Biochemist: The target is a DUF306 domain-containing protein from Marinobacter: MSLAKNVMAMLLITGSLWGCSLNAEKEGGEPGSLAGSQWLVEEIDGEPVLEGSEVTIGFTDEGRVFGSSSCNRYNGGWHVQGKELVFSQMAATRMACPETLMQQENRFLKLLGDVHGYQFAADGRLVLETGQGVTILASPAAEQE

The starting minibinder is: VSPAIEREFRAMIRQSLPNFDERRRQDLVEMYLNFTGQPPSPENIEAARAKVERVYAEELAAA

Predicted complex (target, then binder):
Amino acid sequence: MSLAKNVMAMLLITGSLWGCSLNAEKEGGEPGSLAGSQWLVEEIDGEPVLEGSEVTIGFTDEGRVFGSSSCNRYNGGWHVQGKELVFSQMAATRMACPETLMQQENRFLKLLGDVHGYQFAADGRLVLETGQGVTILASPAAEQE
Amino acid sequence: VSPAIEREFRAMIRQSLPNFDERRRQDLVEMYLNFTGQPPSPENIEAARAKVERVYAEELAAA
């Protein structure tokens, strides 16, 4: 047995330094993964989000969910339990705004509390499933800088 | 704190301009602790308030 075999094995390992760093980036949210993703809500219970408003959902790797609910900003916890999506400890700021935006905001936040599942559509959109067949539909959002 | 949490917290403070009274400061302290999963101990509250005031000053200067 020669020492040359051990030297060759060590040389093969040197190439993993920068590759390991790149692989840690994860392909920007693998299929079936919410962690690190950002979403722009398009529809709430089949109704388009009101023009001039913005409803968003961000998921962190640390299990925090956050975004805009129209007038206010919200955050809480998220986790996947088996095939279920669960939101917990949800809180929001308390600014007042026009009645139609408040109605959309209240509807959205109430539905988030009733979420129990999720799916990725073939076109890459996120479908959040709540009780009674009510859904929230969202498209991928651009990463903020 | 992750960059995503930092960006969101700045957006939250920015949305509170110019209406940054003591009630709003208290709400933002509570929101920050909730967002970062921190219990509301006196130490954590003090640190969160310092963070709120620092970010407020930065956002006001940028506005």
């Amino acid at each position: 047995m020669s020492l040359a075999k051990n030297v060759m094995a060590m040389l093969l390992i040197t190439g993993s330094l920068w590759g390991c760093s790149l692989n840690a980036e994860k392909e920007g949210g693998e299929p079936g993964s919410l962690a690190g993703s950002q979403w722009l809500v398009e529809e709430i219970d089949g109704e388009p989000v009101l023009e001039g408003s913005e409803v968003t959902i961000g998921f962190t790797d640390e299990g925090r969910v956050f975004g805009s609910s129209s007038c206010n900003r919200y955050n809480g916890g998220w986790h996947v339990q088996g095939k279920e999506l669960v939101f917990s400890q949800m809180a929001a700021t308390r600014m007042a705004c026009p009645e139609t935006l408040m109605q959309q905001e209240n509807r959205f936040l109430k539905l988030l509390g009733d979420v129990h599942g999720y799916q990725f559509a073939a076109d890459g959109r996120l479908v959040l499933e709540t009780g009674q067949g009510v859904t929230i539909l969202a498209s991928p959002a651009a990463e903020q800088e | 704190v992750s960059p995503a949490i930092e960006r969101e917290f700045r957006a939250m403070i920015r949305q509170s301009l110019p209406n940054f009274d003591e009630r709003r400061r208290q709400d933002l302290v509570e929101m920050y602790l909730n967002f970062t999963g921190q219990p509301p101990s006196p130490e954590n509250i003090e640190a969160a308030r310092a963070k709120v005031e620092r970010v407020y000053a930065e956002e006001l200067a940028a506005a």

Structural biologist: All the structures and binding outcomes we discuss are computed predictions, not measurements.

Biochemist: With the starting binder as the template, how does A4E+A11E+F35M affect affinity?

Structural biologist: Predicted affinity falls sharply. In helix 1, binder E4 rests on target T60, and E11 keeps alanine's contact with target R73. In helix 2, binder F35 lies against target R64, F66 and N75, with hydrogen bonds from its backbone to R64 and N75; methionine retains only the N75 packing. Binder Q15, M31 and N34 also lose hydrogen bonds. Losing the ring may loosen this patch, but no replacement is isolated.

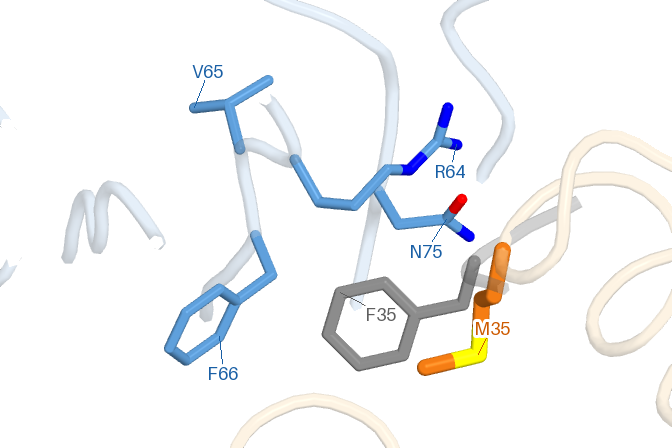
Binder F35M is shown with target R64, F66 and N75, with the old side chain gray, the new one orange and target residues blue. Dashes in these pictures mark polar contacts in a single prediction; a bond that most other predictions lack is treated as absent in the text.

Biochemist: Does A11I+D27N+A50E bind more tightly than the template?

Structural biologist: Yes, it is predicted to, and it becomes the template. In helix 2, binder D27 only grazes target R94, whereas asparagine packs against it and hydrogen-bonds to the target backbone at A92 and R94. An amide can donate hydrogen bonds that a carboxylate cannot, which may contribute. Binder I11 still meets target R73, and position 50 in helix 3 makes no lasting contact. Binder Q15 trades its bond to target C71 for packing against R73.

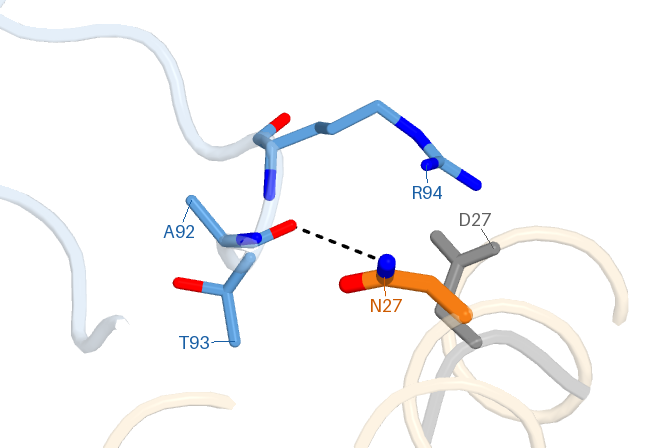
Binder D27N is shown with target A92, T93 and R94.

Biochemist: Could you check whether S2Y+E8S+N34L gives the target a stronger partner?

Structural biologist: A much weaker one is predicted, with no reliable bound arrangement. In the template, binder E8 in helix 1 forms a salt bridge with target R73, binder N34 in helix 2 hydrogen-bonds to target R64, N75 and Q89, and the binder's loop residue S2 skims target E62. Serine lacks E8's charge and leucine lacks N34's amide, so either loss could matter.

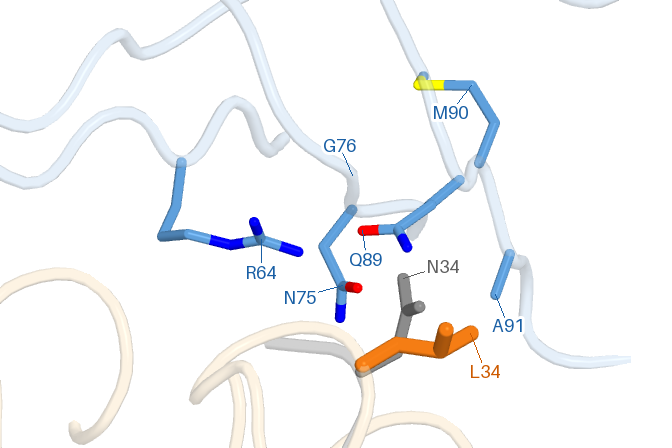
Binder N34L is overlaid on the template's pose beside target R64, N75 and Q89.

Biochemist: True or false: R7Y+E8G+N27M and the template bind about equally.

Structural biologist: False; modelled binding is far worse, and the binder's placement is uncertain. Binder R7 in helix 1 has only a marginal contact with target Q144 to lose. Glycine, however, removes the charge facing target R73 and tends to destabilize helices, while methionine lacks the amide of binder N27. Their separate costs are unknown.

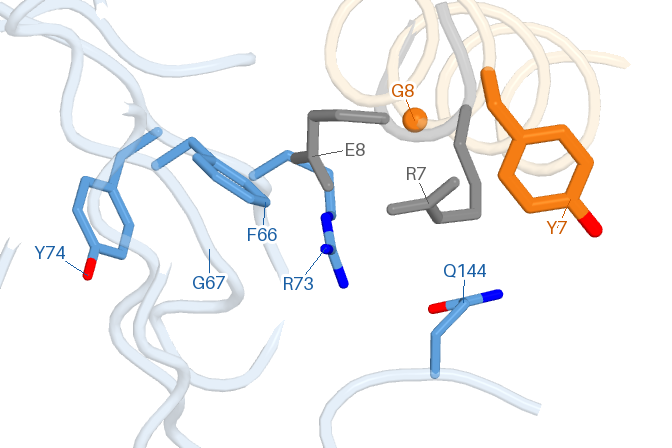
Binder R7Y+E8G is overlaid on the template's pose near target F66, R73 and Q144.

Biochemist: What does I5V+N34T do to affinity?

Structural biologist: Computed affinity drops steeply. Binder T34 keeps the bond from its backbone to target R64 and the packing against A91, but loses the hydrogen bonds to target N75 and Q89. Threonine's shorter, branched side chain probably cannot span those partners. Binder V5 in helix 1 gives up only a faint contact with target R64, making position 34 the likelier cause.

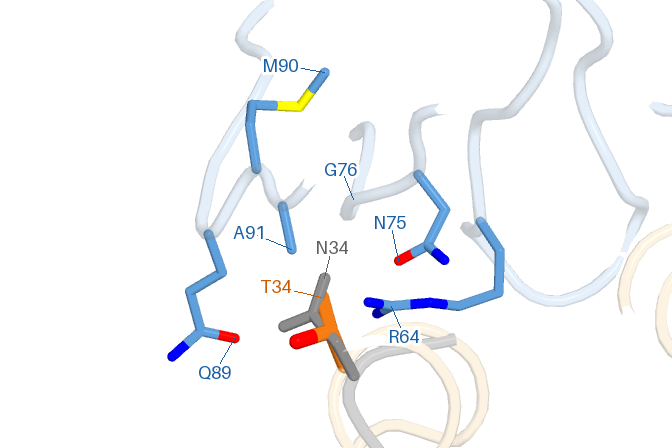
Binder N34T is shown with target R64, N75, Q89 and A91.

Biochemist: Is binding tighter with N34A+F35W?

Structural biologist: No; it is predicted to be far weaker, without a dependable complex to inspect. Alanine cannot reproduce asparagine's side-chain bonds to target N75 and Q89, and tryptophan may be too bulky beside target R64 and F66. Both explanations are inferences from the template.

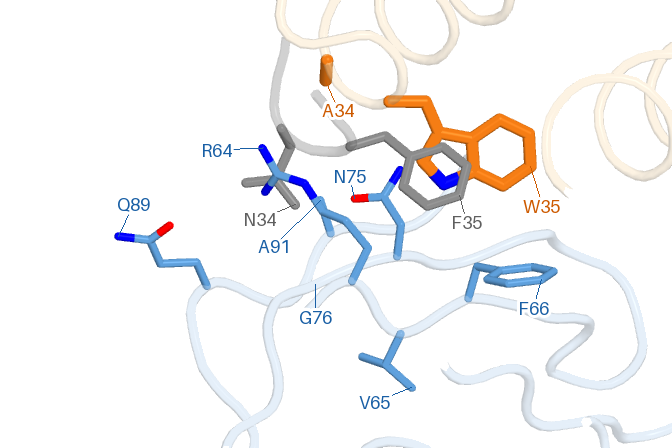
Binder N34A+F35W is shown with target R64, F66, N75 and Q89.

Biochemist: Would E8A give the target a stronger partner?

Structural biologist: No, a weaker one in the prediction. Binder A8 still contacts target F66, but the salt bridge to R73 disappears. Binder S2 gains a hydrogen bond to target E62, and binder I11 reaches target Q144, yet these do not compensate. This single replacement suggests that the charge pair matters.

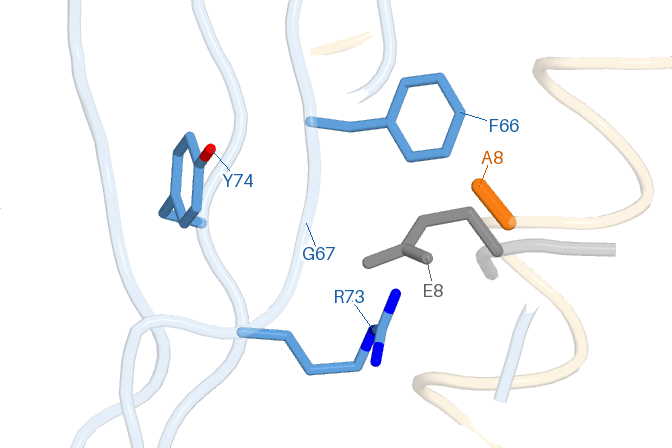
Binder E8A is shown with target F66 and R73.

Biochemist: Claim: E8D+R24L+F35I binds about as well as the template. True or false?

Structural biologist: False; predicted binding is much worse, and the new contacts cannot be trusted. Aspartate keeps the charge facing target R73 but shortens its reach. Isoleucine branches near the backbone and may fit poorly where binder F35 meets target F66 and N75. Binder R24, in helix 2, only brushes target M95 in the template. No single cause can be assigned.

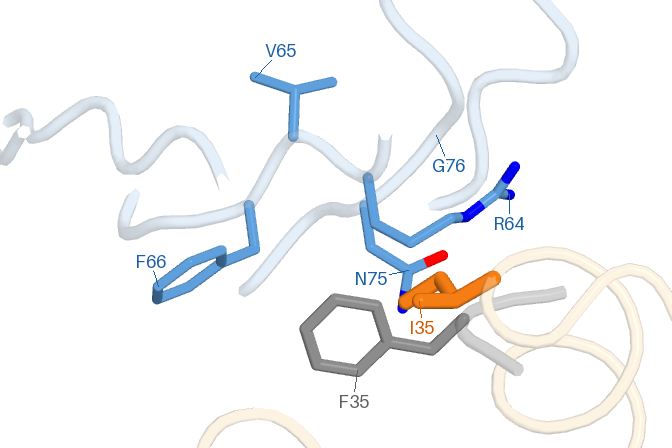
Binder F35I is overlaid on the template's pose beside target R64, F66 and N75.

Biochemist: Evaluate the effect of E8N+N27Q on affinity.

Structural biologist: Expected affinity decreases greatly, and no clear binding mode emerges. Neutral asparagine cannot form binder E8's salt bridge with target R73. Glutamine preserves binder N27's amide, but its extra length might misalign that group with the target backbone at A92 and R94.

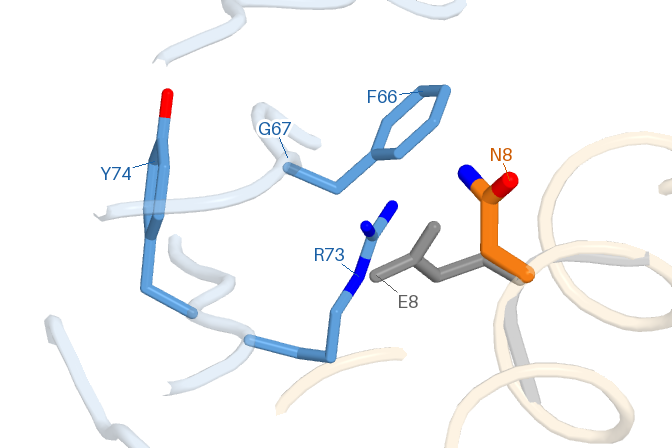
Binder E8N is overlaid on the template's pose near target F66 and R73.

Biochemist: Does E8K bind more tightly than the template?

Structural biologist: No; modelled binding is far weaker, with the binder's position unresolved. Lysine puts a positive charge where glutamate pairs with target R73. Repulsion would plausibly explain why this costs more than alanine does.

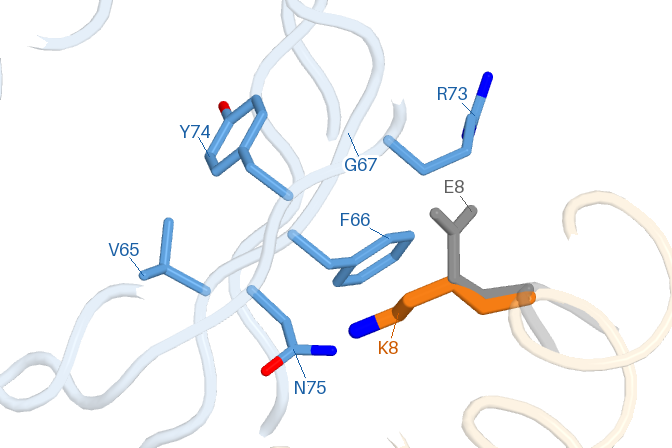
Binder E8K is overlaid on the template's pose beside target F66 and R73.

Biochemist: Could you check whether L28M+E30P makes a stronger partner?

Structural biologist: It makes a far weaker one by prediction, with no convincing docked structure. In the template, binder E30 forms a salt bridge with target R94, while binder L28 has no persistent target contact. Proline removes that charge and may distort helix 2, which carries much of the interface.

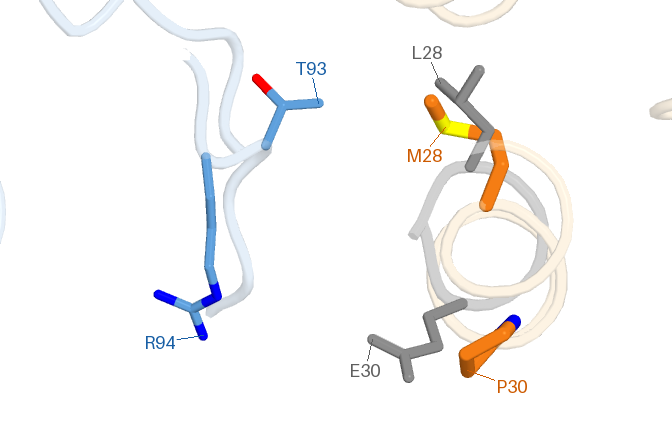
Binder L28M+E30P is shown with target T93 and R94.

Biochemist: True or false: R24M and the template bind about equally.

Structural biologist: False; the variant is predicted to bind better and becomes the template. Binder M24 packs against target M95, which arginine hardly reaches. A flexible, nonpolar side chain probably suits that methionine better than a charged one. Nearby, binder R23 gains a hydrogen bond to the backbone of target R94, and binder N27 settles against target T93.

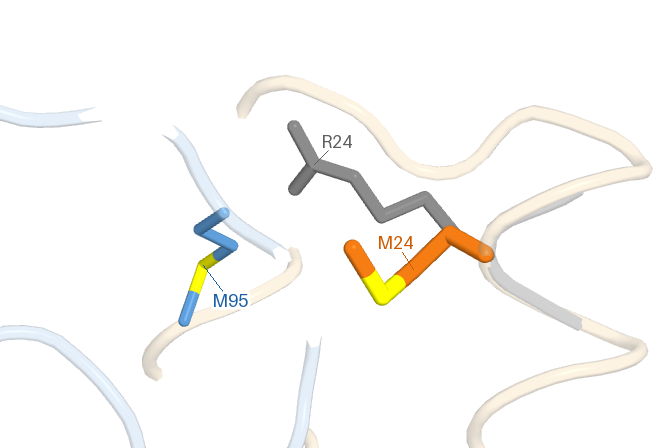
Binder R24M is shown with target M95.

Biochemist: How does E8R affect affinity?

Structural biologist: Predicted affinity falls heavily, leaving no well-defined complex. Binder E8 lies on target F66 and pairs with R73. As with lysine, reversing its charge probably turns attraction into repulsion.

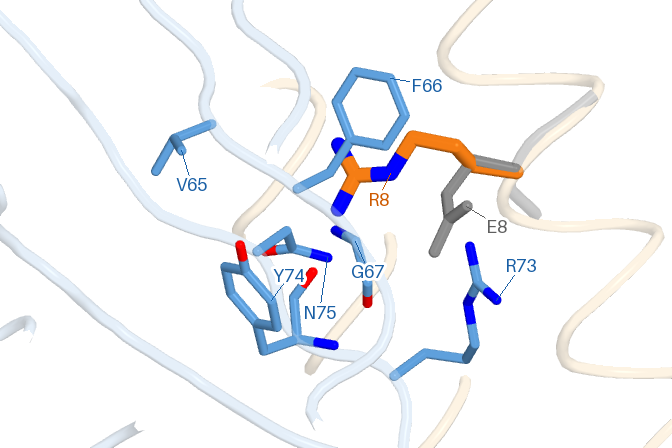
Binder E8R is overlaid on the template's pose near target F66 and R73.

Biochemist: Does A4Y+E8L+Q15N hold the target more tightly?

Structural biologist: No; computed binding is much weaker, and its geometry is uncertain. All three replacements lie in helix 1. Tyrosine adds bulk where binder A4 grazes target F66, leucine cannot form the salt bridge to target R73, and asparagine shortens another side chain resting on R73. Losing the bridge fits earlier results, though the others may contribute.

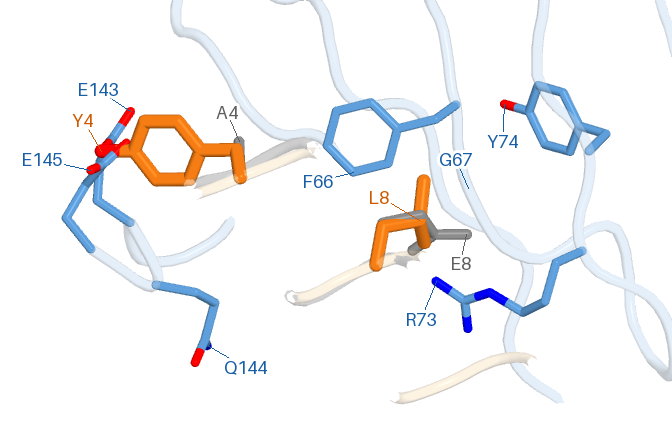
Binder A4Y+E8L is overlaid on the template's pose beside target F66, R73 and Q144.

Biochemist: Would R7Y+E8D+S16V give the target a stronger partner?

Structural biologist: No, a weaker one is predicted. Binder D8 keeps the salt bridge to target R73, and binder V16 in helix 1 packs against target M95. Binder Y7 contacts target Q144 and E145 but loses arginine's hydrogen bond to the Q144 backbone. These contacts do not clearly explain the decline; keeping the bridge evidently guarantees little by itself.

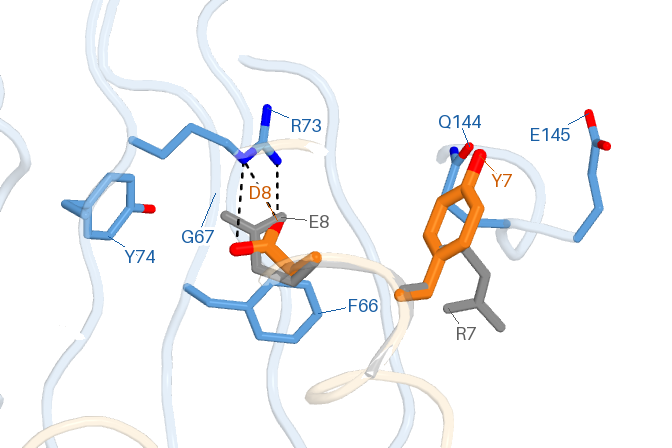
Binder R7Y+E8D is shown with target F66, R73, Q144 and E145.

Biochemist: Claim: S16A+F35L and the template bind about equally. True or false?

Structural biologist: False; modelled binding improves, and this becomes the template. Binder L35 keeps the packing against target F66 and N75, gives up that against R64, and now hydrogen-bonds through its backbone to N75 as well as R64. Binder A16 loses serine's faint contact with target M95. Leucine's shape may seat the backbone better, and alanine may stabilize helix 1, but neither earns the credit alone.

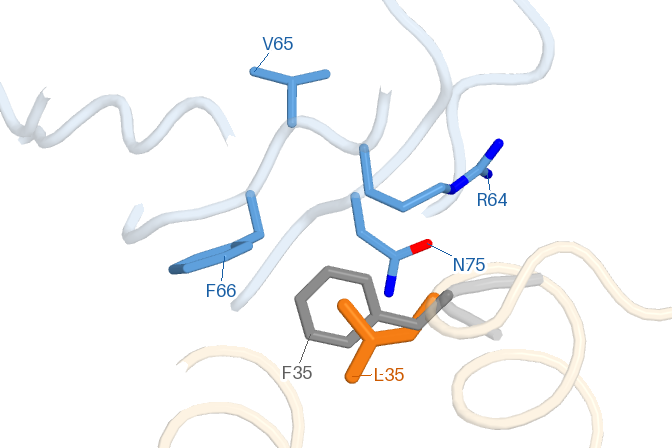
Binder F35L is shown with target R64, F66 and N75.

Biochemist: What is the effect of A4E on affinity?

Structural biologist: There is no discernible predicted effect, so the template stays. Binder A4 skims target F66, whereas glutamate rests on target T60 and approaches the like-charged E62. Packing and repulsion may cancel. This points toward A11E or F35M in the first variant's decline, although the template differs.

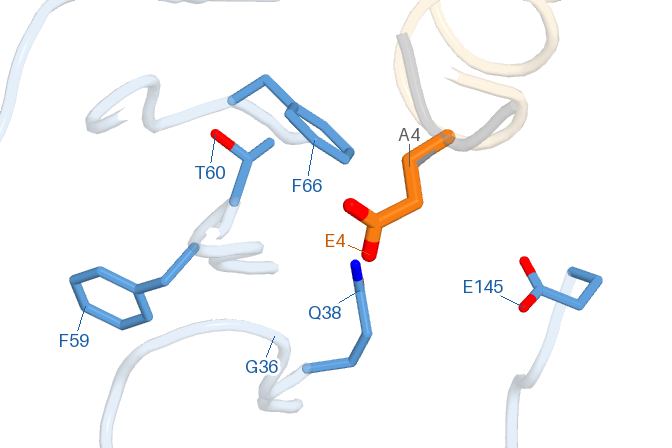
Binder A4E is shown with target T60 and F66.

Biochemist: Does S2G bind more tightly than the template?

Structural biologist: No, predicted binding is essentially unchanged, and serine stays. Glycine loses the binder loop's slight contact with target E62, and binder R23 no longer sits close to the like-charged target R94. Neither change appears to count for much.

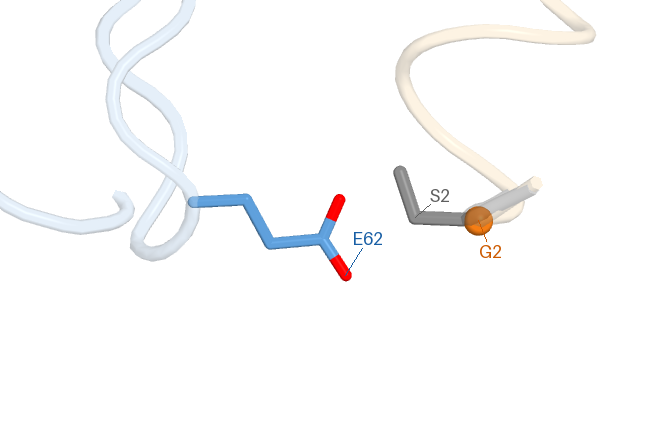
Binder S2G is shown with target E62.

Biochemist: Could you check whether I5R+Q15N+E30K makes a stronger partner?

Structural biologist: A far weaker one is expected, and it cannot be placed reliably. Lysine reverses the charge that pairs with target R94, asparagine may weaken binder Q15's packing against target R73, and arginine adds charge where binder I5 brushes target T60, E62 and R64. The reversal is a plausible cause, but it is not isolated.

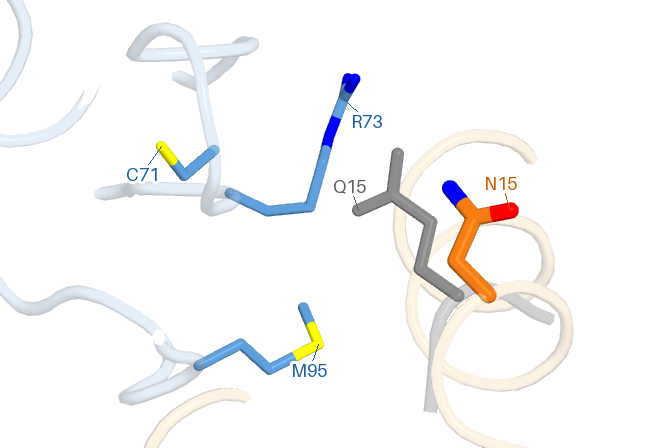
Binder Q15N is overlaid on the template's pose near target C71, R73 and M95.

Biochemist: Which design comes out best overall?

Structural biologist: The one carrying A11I+S16A+R24M+D27N+F35L+A50E, which has a confidently modelled interface and is predicted to bind far better than the start: VSPAIEREFRIMIRQALPNFDERMRQNLVEMYLNLTGQPPSPENIEAAREKVERVYAEELAAA

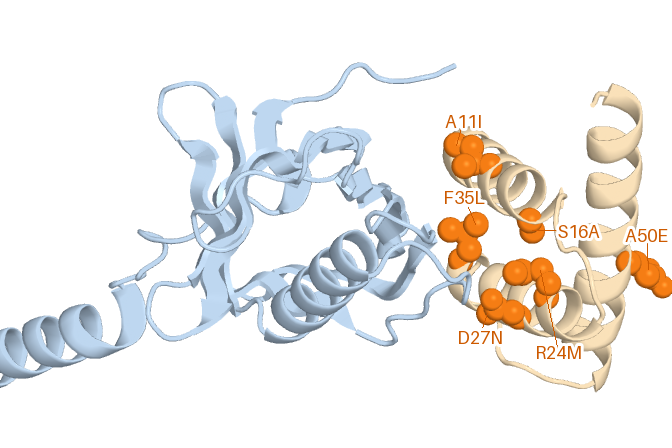
The final complex shows the target in pale blue and the binder in pale orange, with side chains that differ from the start as orange spheres.

Biochemist: What does this target want from a binder?

Structural biologist: On binder helix 1, the predictions favor glutamate at position 8, lying on target F66 and pairing with R73, both strand residues. Binder I11, M12 and Q15 supply packing around that arginine.

On helix 2, they favor asparagines at 27 and 34, the first bonding to the target's loop backbone at A92 and R94, the second to target R64, N75 and Q89. An acidic binder E30 complements target R94. Nonpolar side chains complete the face: binder M24 against target M95, binder M31 against target Y74 and A91 through T93, and binder L35 against target F66 and N75. Of the retained replacements, only R24M shows its benefit in isolation.

The predictions argue most directly against removing or, especially, reversing the charge at binder position 8. With less certainty, since these changes come in combinations, they also disfavor replacing either asparagine, putting proline or lysine at 30, and using methionine, isoleucine or tryptophan at 35.